The site on this bacterial polymerase beta nucleotidyltransferase domain-containing protein posed a mixed chemical problem. Hydrophobic side chains lay close to aspartates and glutamates, so an antibody had to cover nonpolar surface without burying unpaired charges.

The target sequence was: MTASLAIRPQDLAIVNKILQQTLPKEANVWVFGSRAKGTNRKASDLDLAIDAGRPLTRIERYALHEAFDESNLPYNVDCVDLCSVSEAFKAIVNQEKVLLSTTTPVKA

The starting antibody Fv was: VH: EVQLVESGGGLVQPGGSLRLSCAASGFYIYLRAIHWVRQAPGKGLEWVAYIDLQMDITSYADSVKGRFTISADTSKNTAYLQMNSLRAEDTAVYYCARGGGKFFSWRYDYLGYWGQGTLVTVSS VL: DIQMTQSPSSLSASVGDRVTITCRASQSIGNGLAWYQQKPGKAPKLLIYSADTLQSGVPSRFSGSRSGTDFTLTISSLQPEDFATYYCQQYGYISGWTFGQGTKVEIK

The predicted pose of the binder on its target:
Amino acid sequence: MTASLAIRPQDLAIVNKILQQTLPKEANVWVFGSRAKGTNRKASDLDLAIDAGRPLTRIERYALHEAFDESNLPYNVDCVDLCSVSEAFKAIVNQEKVLLSTTTPVKA
Amino acid sequence: EVQLVESGGGLVQPGGSLRLSCAASGFYIYLRAIHWVRQAPGKGLEWVAYIDLQMDITSYADSVKGRFTISADTSKNTAYLQMNSLRAEDTAVYYCARGGGKFFSWRYDYLGYWGQGTLVTVSS
Amino acid sequence: DIQMTQSPSSLSASVGDRVTITCRASQSIGNGLAWYQQKPGKAPKLLIYSADTLQSGVPSRFSGSRSGTDFTLTISSLQPEDFATYYCQQYGYISGWTFGQGTKVEIK
Repeated sequence: MTASLAIRPQDLAIVNKILQQTLPKEANVWVFGSRAKGTNRKASDLDLAIDAGRPLTRIERYALHEAFDESNLPYNVDCVDLCSVSEAFKAIVNQEKVLLSTTTPVKA
Repeated sequence: EVQLVESGGGLVQPGGSLRLSCAASGFYIYLRAIHWVRQAPGKGLEWVAYIDLQMDITSYADSVKGRFTISADTSKNTAYLQMNSLRAEDTAVYYCARGGGKFFSWRYDYLGYWGQGTLVTVSS
Repeated sequence: DIQMTQSPSSLSASVGDRVTITCRASQSIGNGLAWYQQKPGKAPKLLIYSADTLQSGVPSRFSGSRSGTDFTLTISSLQPEDFATYYCQQYGYISGWTFGQGTKVEIK
């Protein structure tokens, strides 16, 4: 399934910068919801699913929330920690998710 | 676009039961608290109940405890209010509303989005 | 439970008037207060949250303030579309939610 991500390039640059600054280097990030399914509107939320291989810490969650809240993005960004959600909701996310292609772990 | 659509209201006798539905679109109910708020004819707003699926928490106003049950179905993106042992004073328009909470924050539970309401009449 | 005492219960005003509505909480609620507008036959509409933060799309003539447990909604220059009933509401993260009894703003 090769659904195109419906995110403006300037928005994606902001998103990737925030994710690199706030998430552990090994974290994988997917898009789910309307933007992954191609049913979004211009102002639709951006729904991100995060898998860091462990639950995110409270510090990581706070930093992520603050960075997106203070950003110039024209919509809300919802971040879901896949290691912390119910199995029922994880199943919904897993059916919809598409890899955020510009967020990769940085390794030496 | 965030939308909440209530259904299931109607006329019921005292002591009867009714189940209200709140169908959500434009967001996942798993990610936001869902509230029920009612308004008796000519009266003010009264909070009834809320559900937070992430925290697995429900809470009820004293006036409805033991009689009303809030629940949700994540797969249908729908919340419910099961109302049992209905009384005349339960007559009201029932609104569902979405909490305003931000990512990872359950403290911002002001009510940013409201449905159109569904009327429940309990006639003796 | 927290009691919210809203005053006045009604007022009459002319277009262009400055209108002030107050709510008092029976104990400290910090900035956990919202203001709503409701027109007949319609659902309430959020105006202000966190005591003084204006909701997106709400005209700047609306403002909120807090002094201790006293909260104020101000309409700096009343417009014809502002004739409605206004409610305050406290919100907490563990306990129930309480509305003030409402203030009806009528045209003089």

All structures and binding effects below came from computation rather than experiment. Numbering runs sequentially along each chain, not by an antibody scheme. Antibody residues are marked VH or VL, and unmarked residues belong to the target.

At the start, CDR-H1 lay against a hydrophobic patch that included Phe32 and Phe89, and against the strand carrying Asp78. Framework residue VH Thr74 also touched Phe89, while CDR-H3 met the helix bearing His65 and Asp69. Each design was made from, and compared with, the best so far, called the working design.

## Design 1

The replacements were VH tyrosine 30 to phenylalanine and VH arginine 32 to glutamine. The tyrosine had rested on Val85, Ser86 and Phe89 and hydrogen bonded to the Ser86 backbone; the arginine had formed a salt bridge with Asp78. The modelled interface deteriorated sharply, and no reliable pose emerged. Losing the hydroxyl, the positive charge or both could explain this.

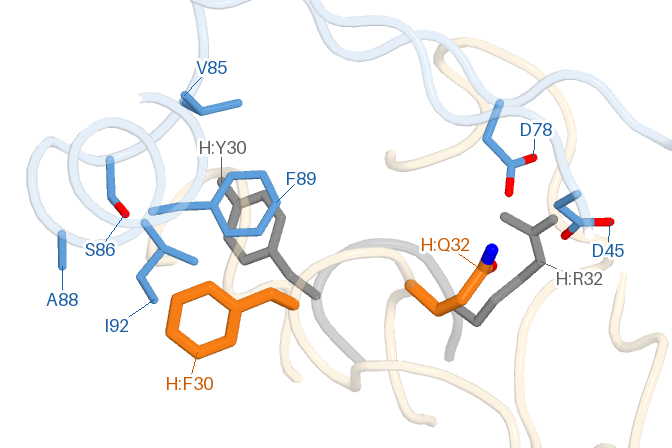
VH Tyr30 to Phe and VH Arg32 to Gln are shown with Asp78, Ser86 and Phe89, with old side chains gray, new ones orange and target residues blue. The close-ups each come from a single predicted structure, whose polar contacts are dashed; the discussion ignores those that don't recur across predictions.

## Design 2

VH leucine 31, which lay against Asp78, Val80 and Phe89, went to isoleucine, and VH phenylalanine 104, which had no consistent partner, to tyrosine. The pair was predicted to destabilize the complex. Its placement was uncertain, leaving no contacts to explain why such conservative changes hurt.

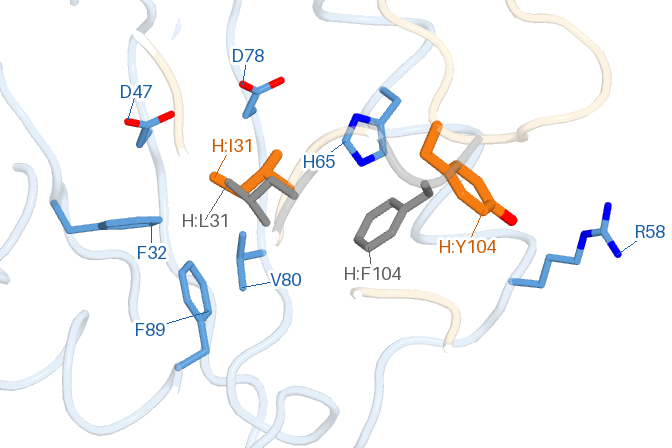
VH Leu31 to Ile and VH Phe104 to Tyr are shown with Phe32, His65, Val80 and Phe89.

## Design 3

VH lysine 102 to proline accompanied VH phenylalanine 104 to tyrosine. The lysine had touched His65 and formed a salt bridge with Asp69, while the phenylalanine had no regular contact. The modelled interface deteriorated, with no dependable pose. Proline removes the charge and constrains the backbone, either of which might have disturbed CDR-H3.

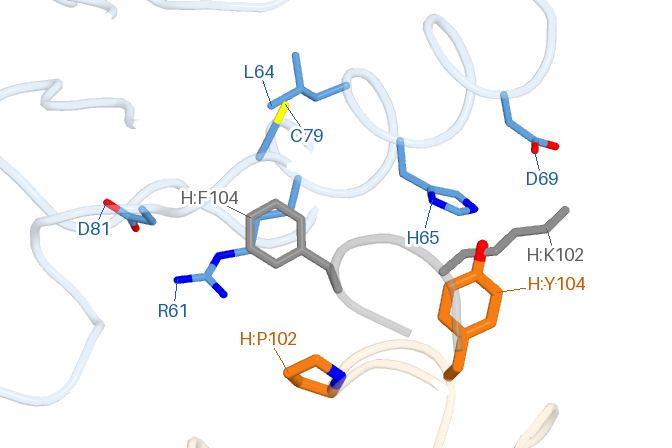
VH Lys102 to Pro and VH Phe104 to Tyr, laid onto the earlier pose, are shown with Arg61, His65 and Asp69.

## Design 4

This design changed VH arginine 32, the partner of Asp78, to aspartate, and VH phenylalanine 103, which lay on His65, to isoleucine. A large destabilization of the complex was predicted, and the antibody could not be placed reliably. Repulsion from Asp78 was a likely cause, although the lost aromatic ring may have contributed.

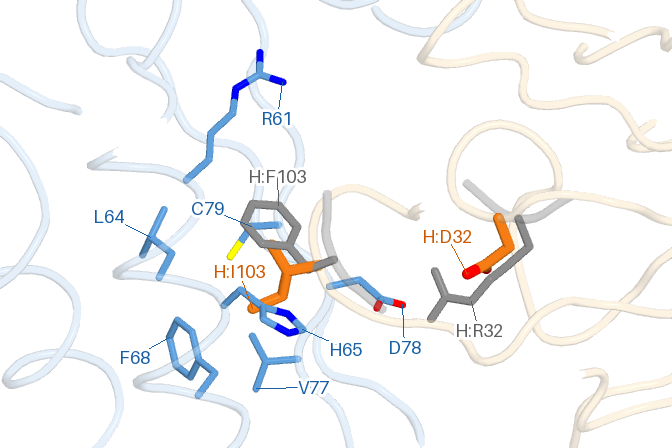
VH Arg32 to Asp and VH Phe103 to Ile are shown with His65, Phe68 and Asp78.

## Design 5

VH methionine 55 to glutamate came with VH phenylalanine 103 to arginine. The methionine had no lasting contact, and the phenylalanine had rested on His65. The modelled interface improved, making this the working design. VH Arg103 kept the His65 contact, VH Glu55 found no regular partner, and VH Thr74 gained Ala88. Arginine's flat, positive tip may have suited a helix that also carried Glu66 and Asp69, but neither replacement was tested alone.

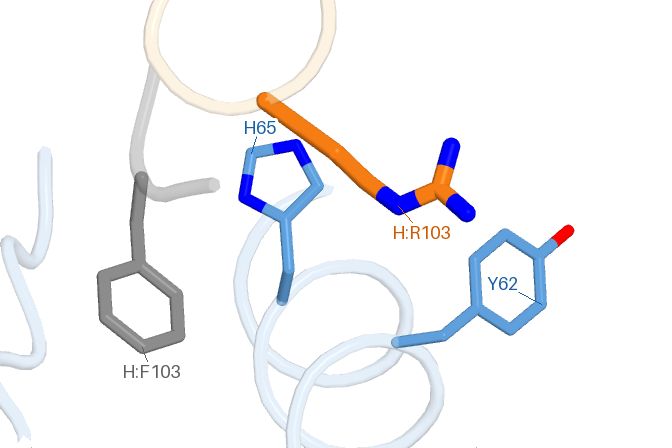
VH Phe103 to Arg is shown with Tyr62 and His65, the old binder laid onto the new pose.

## Design 6

VH arginine 32, now paired with Asp45 as well as Asp78, became lysine, and VH leucine 111, without a steady target contact, became isoleucine. Together they were predicted to stabilize the complex and were carried forward. VH Lys32 preserved the salt bridges, VH Ile111 gained no partner, and VH Leu31 lost Val80. The compact ammonium group may have fitted the aspartates better, though the contacts did not account for the gain.

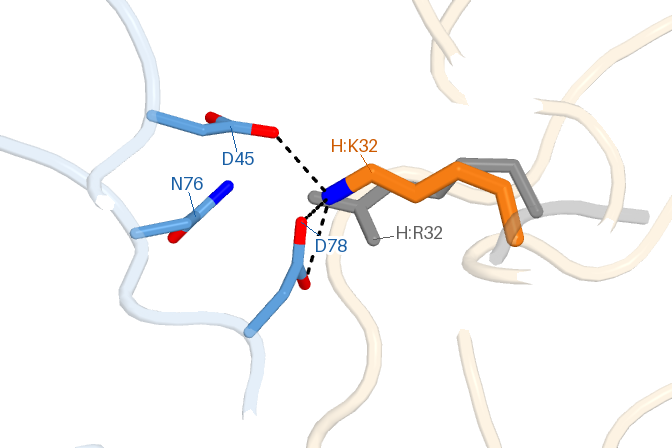
VH Arg32 to Lys is shown with Asp45, Asn76 and Asp78.

## Design 7

The replacements were VH leucine 31 to valine and VH arginine 103 to lysine. In the working design, the leucine met Phe32, Asp78 and Phe89, and the arginine only grazed Asp69. The modelled interface deteriorated. VH Lys103 still brushed Asp69, but VH Val31 lost Phe32, and VH Tyr30 no longer lay against Ser86. Valine was probably too short to fill the patch.

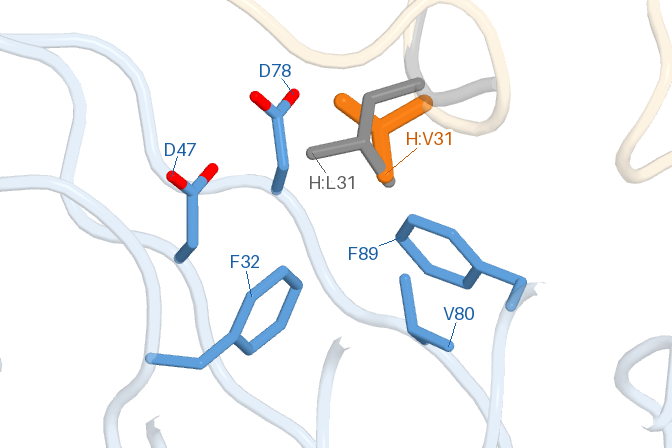
VH Leu31 to Val is shown with Phe32, Asp78 and Phe89.

## Design 8

VH glutamine 54, in light contact with Cys79 and Val80, went to valine, and VH arginine 103, at the edge of Asp69, to tyrosine. These were predicted to destabilize the complex greatly, and no trustworthy pose was found. Lost charge near the acidic helix or a branched residue in CDR-H2 might have mattered, but the faint original contacts did not explain so large an effect.

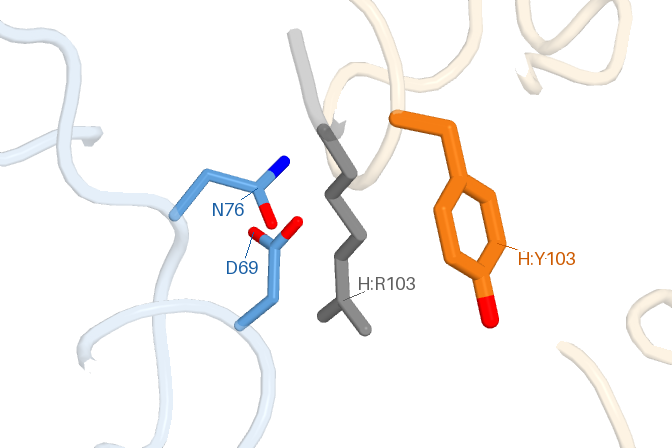
VH Arg103 to Tyr, laid onto the earlier pose, is shown with Asp69 and Asn76.

## Design 9

VH phenylalanine 104, now resting on Glu66, became tyrosine, and VH arginine 107, which had no persistent partner, became lysine. The modelled interface was essentially unchanged in quality, so the working design stayed. VH Tyr104 spread across Tyr62, His65 and Glu66, VH Lys107 remained unpaired, and VH Tyr28 gained a hydrogen bond to Lys37. The extra contacts brought no clear benefit, perhaps because burying polar groups offset them.

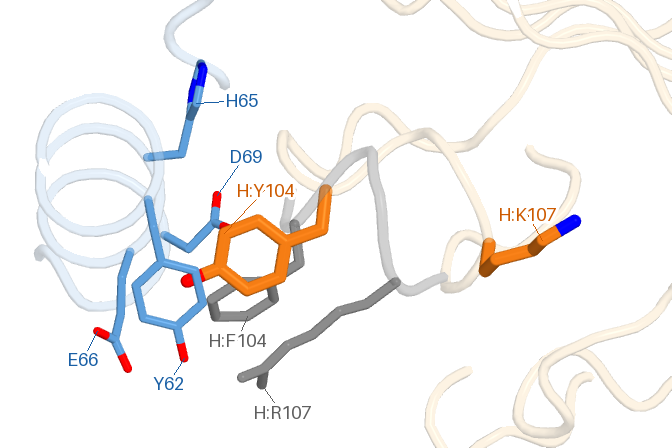
VH Phe104 to Tyr and VH Arg107 to Lys are shown with Tyr62, His65 and Glu66.

## Design 10

VH leucine 31 to proline was combined with VH glutamate 55 to asparagine. The leucine had met Phe32, Asp78 and Phe89, and the glutamate had by now formed a salt bridge with Arg61. The modelled interface deteriorated severely, leaving the pose unresolved. Proline could have distorted CDR-H1, and neutral asparagine could not supply the charge pairing.

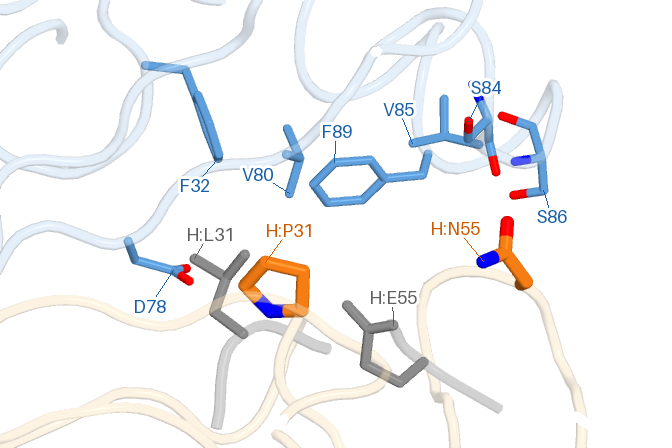
VH Leu31 to Pro and VH Glu55 to Asn are shown with Phe32, Asp78, Val80 and Phe89.

## Design 11

Here VH glutamine 54, which skimmed Cys79 and Val80, went to methionine, and VH phenylalanine 104, on Glu66, to histidine. The combination was predicted to stabilize the complex and became the working design. VH Met54 settled against Val80, VH His104 only brushed Glu66 and Asp69, and VH Ser105 gained Tyr62. A flexible nonpolar chain plausibly suited Val80, and a smaller polar ring the acidic helix, though their shares could not be separated.

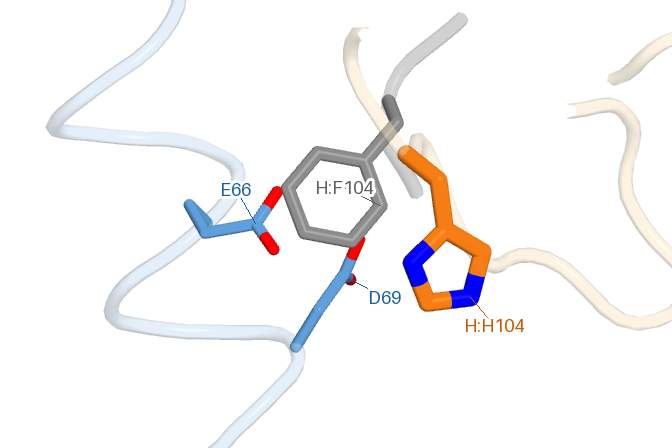
VH Phe104 to His is shown with Glu66 and Asp69.

## Design 12

VH lysine 102 to proline was paired with VH histidine 104 to asparagine. The lysine had lain against Asp69 and hydrogen bonded to Asn76; the histidine had grazed Glu66 and Asp69. The modelled interface deteriorated markedly. VH Pro102 scarcely reached Asp69, and VH Asn104 only skimmed His65. VH Arg103 lost its contact with His65 and its backbone hydrogen bond to Asp69, and VH Met54 left Val80. These wider losses suggested that CDR-H3 had shifted, possibly because of the proline.

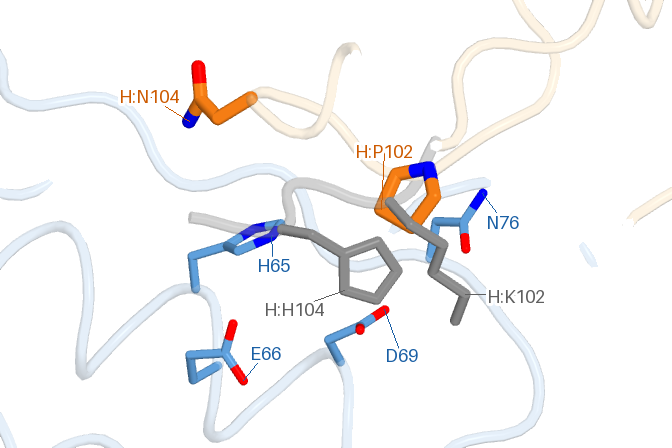
VH Lys102 to Pro and VH His104 to Asn are shown with His65, Glu66, Asp69 and Asn76.

## Design 13

VH tyrosine 28 became isoleucine and VH tyrosine 30 became glycine. The first had covered Phe32, Gly33, Phe89 and Ile92 and hydrogen bonded to Glu96; the second had covered Val85, Ser86 and Phe89 and bonded to the Ser86 backbone. The complex was predicted to be strongly destabilized, with no reliable pose. Removing the rings and their hydroxyls probably stripped away much of the CDR-H1 grip.

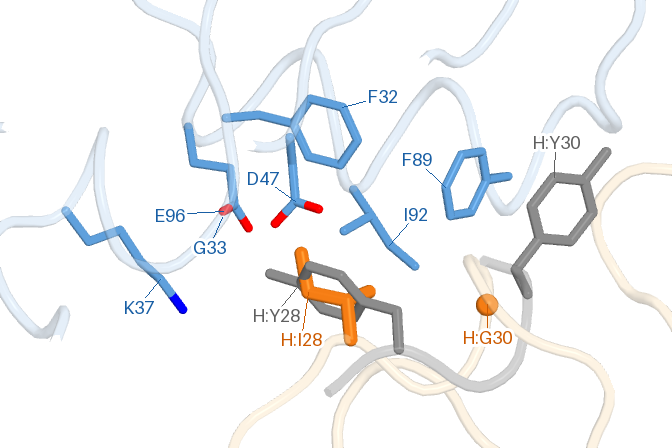
VH Tyr28 to Ile and VH Tyr30 to Gly are shown with Phe32, Phe89, Ile92 and Glu96.

## Design 14

VH leucine 31, against Phe32, Asp78 and Phe89, went to isoleucine, and VH glycine 101, which brushed Asp69 and Asn76, to glutamate. The modelled interface deteriorated. VH Ile31 kept those partners and added Val80, while VH Glu101 hydrogen bonded to Asn76 but brought its negative charge close to Asp45. VH Tyr28 gained a bond to the Gly33 backbone but lost Ile92, VH Met54 lost Val80, and VH Gly100 lost its backbone bond to Asn76. Repulsion was a plausible cause, although isoleucine had also featured in the unfavorable design 2.

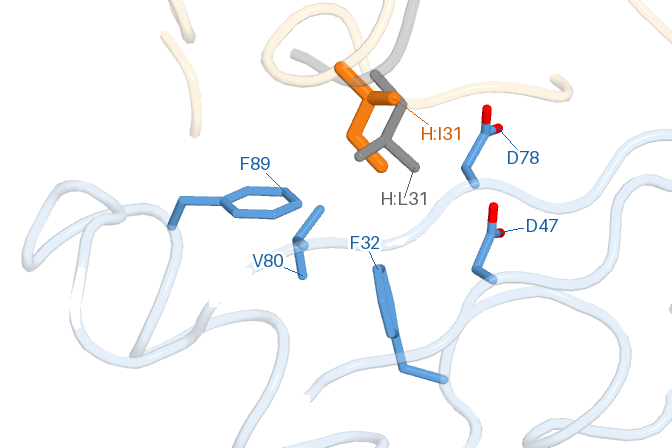
VH Leu31 to Ile is shown with Phe32, Asp78, Val80 and Phe89.

## Design 15

The replacements were VH glycine 100 to asparagine and VH arginine 103 to serine. Their backbones had hydrogen bonded to Asn76 and Asp69 respectively, and the arginine had rested on His65. They were predicted to destabilize the complex. The new residues made only glancing contact with those partners, and VH Ser105 lost Tyr62. Serine probably lacked the reach, and asparagine may have disfavored a backbone shape open to glycine.

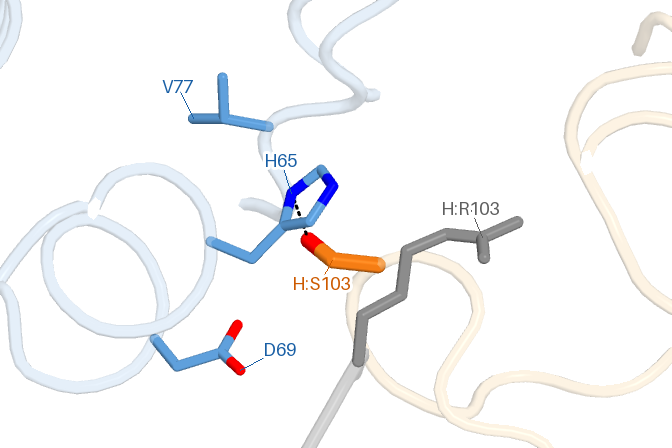
VH Arg103 to Ser is shown with His65, Asp69 and Val77.

## Design 16

VH glycine 100, whose backbone bonded to Asn76, became alanine, and VH serine 105, on Tyr62, became threonine. The modelled interface deteriorated. VH Ala100 merely grazed Asn76, VH Thr105 had no steady partner, VH Arg103 lost its hold on His65 and Asp69, and VH Met54 left Val80. Even an added methyl group at either position may have been enough to reshape the loop.

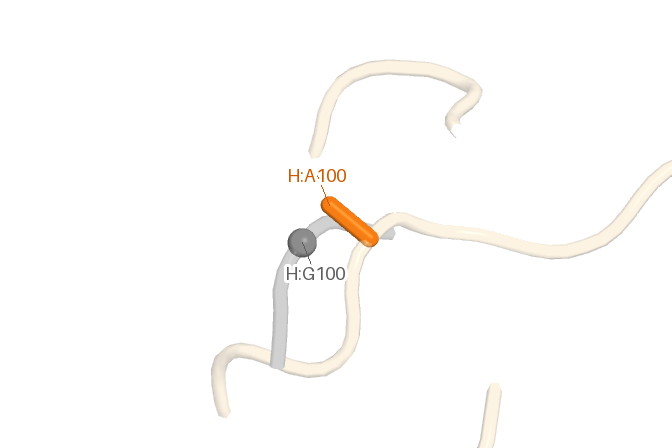
VH Gly100 to Ala is shown, with no target residue close enough to be drawn.

## Design 17

VH tyrosine 28 to tryptophan came with VH tyrosine 30 to glycine. These tyrosines had shared Phe89 and hydrogen bonded to Glu96 and the Ser86 backbone respectively. A large destabilization was predicted, and the pose was uncertain. The bigger ring apparently could not compensate for the missing one, though tryptophan itself remained untested alone.

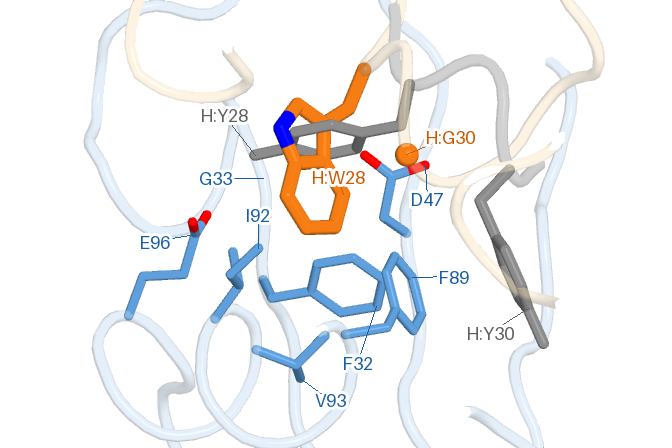
VH Tyr28 to Trp and VH Tyr30 to Gly are shown with Phe32, Phe89, Ile92 and Glu96.

## Design 18

VH tyrosine 30, lying on Val85, Ser86 and Phe89 and bonded to the Ser86 backbone, went to phenylalanine. VH leucine 31, against Phe32, Asp78 and Phe89, went to glutamine. The modelled interface deteriorated greatly, with no dependable placement. The missing hydroxyl and a polar amide among aromatic rings were both plausible causes.

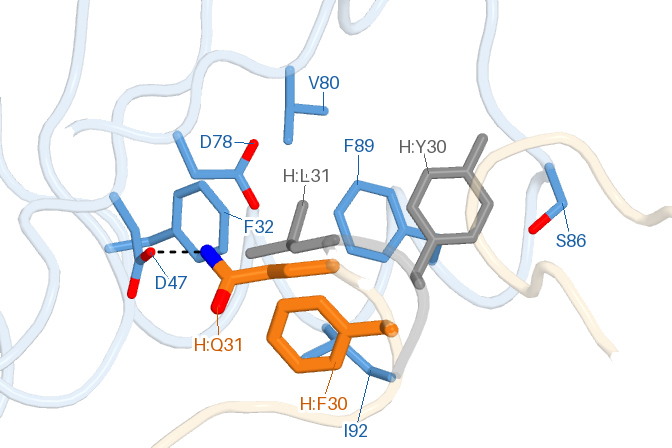
VH Tyr30 to Phe and VH Leu31 to Gln are shown with Phe32, Ser86 and Phe89.

## What the predictions favored

Design 11 was the best overall, carrying VH Lys32, Met54, Glu55, Arg103, His104 and Ile111, with VL unchanged. It was predicted to stabilize the complex greatly relative to the start, although confidence in its modelled interface was only moderate.

Its sequence was: VH: EVQLVESGGGLVQPGGSLRLSCAASGFYIYLKAIHWVRQAPGKGLEWVAYIDLMEDITSYADSVKGRFTISADTSKNTAYLQMNSLRAEDTAVYYCARGGGKRHSWRYDYIGYWGQGTLVTVSS VL: DIQMTQSPSSLSASVGDRVTITCRASQSIGNGLAWYQQKPGKAPKLLIYSADTLQSGVPSRFSGSRSGTDFTLTISSLQPEDFATYYCQQYGYISGWTFGQGTKVEIK

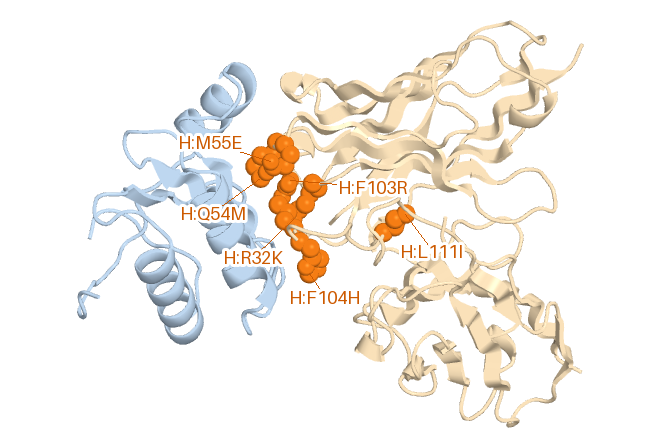
The whole final complex is shown with the target pale blue, the binder pale orange and side chains that differ from the start as orange spheres.

Because replacements came in pairs, the preferences at single positions remained inferences. On the patch around Phe89, the predictions favored tyrosines at VH 28 and 30, with rings for packing and hydroxyls for Glu96 and the Ser86 backbone, and leucine at VH 31. They favored a positive charge at VH 32 for Asp45 and Asp78, methionine at VH 54 for Val80, and glutamate at VH 55 for Arg61.

In CDR-H3, they favored glycines at VH 100 and 101 beside Asn76, lysine at VH 102 and arginine at VH 103 along His65 and Asp69, and a small serine at VH 105 against Tyr62. VH 104 accepted several rings, with histidine in the best design. The changes to avoid, on these predictions, were acids facing the aspartates, proline at VH 31 or 102, added bulk at the loop glycines, and any loss of ring or hydroxyl from the tyrosines on the hydrophobic patch.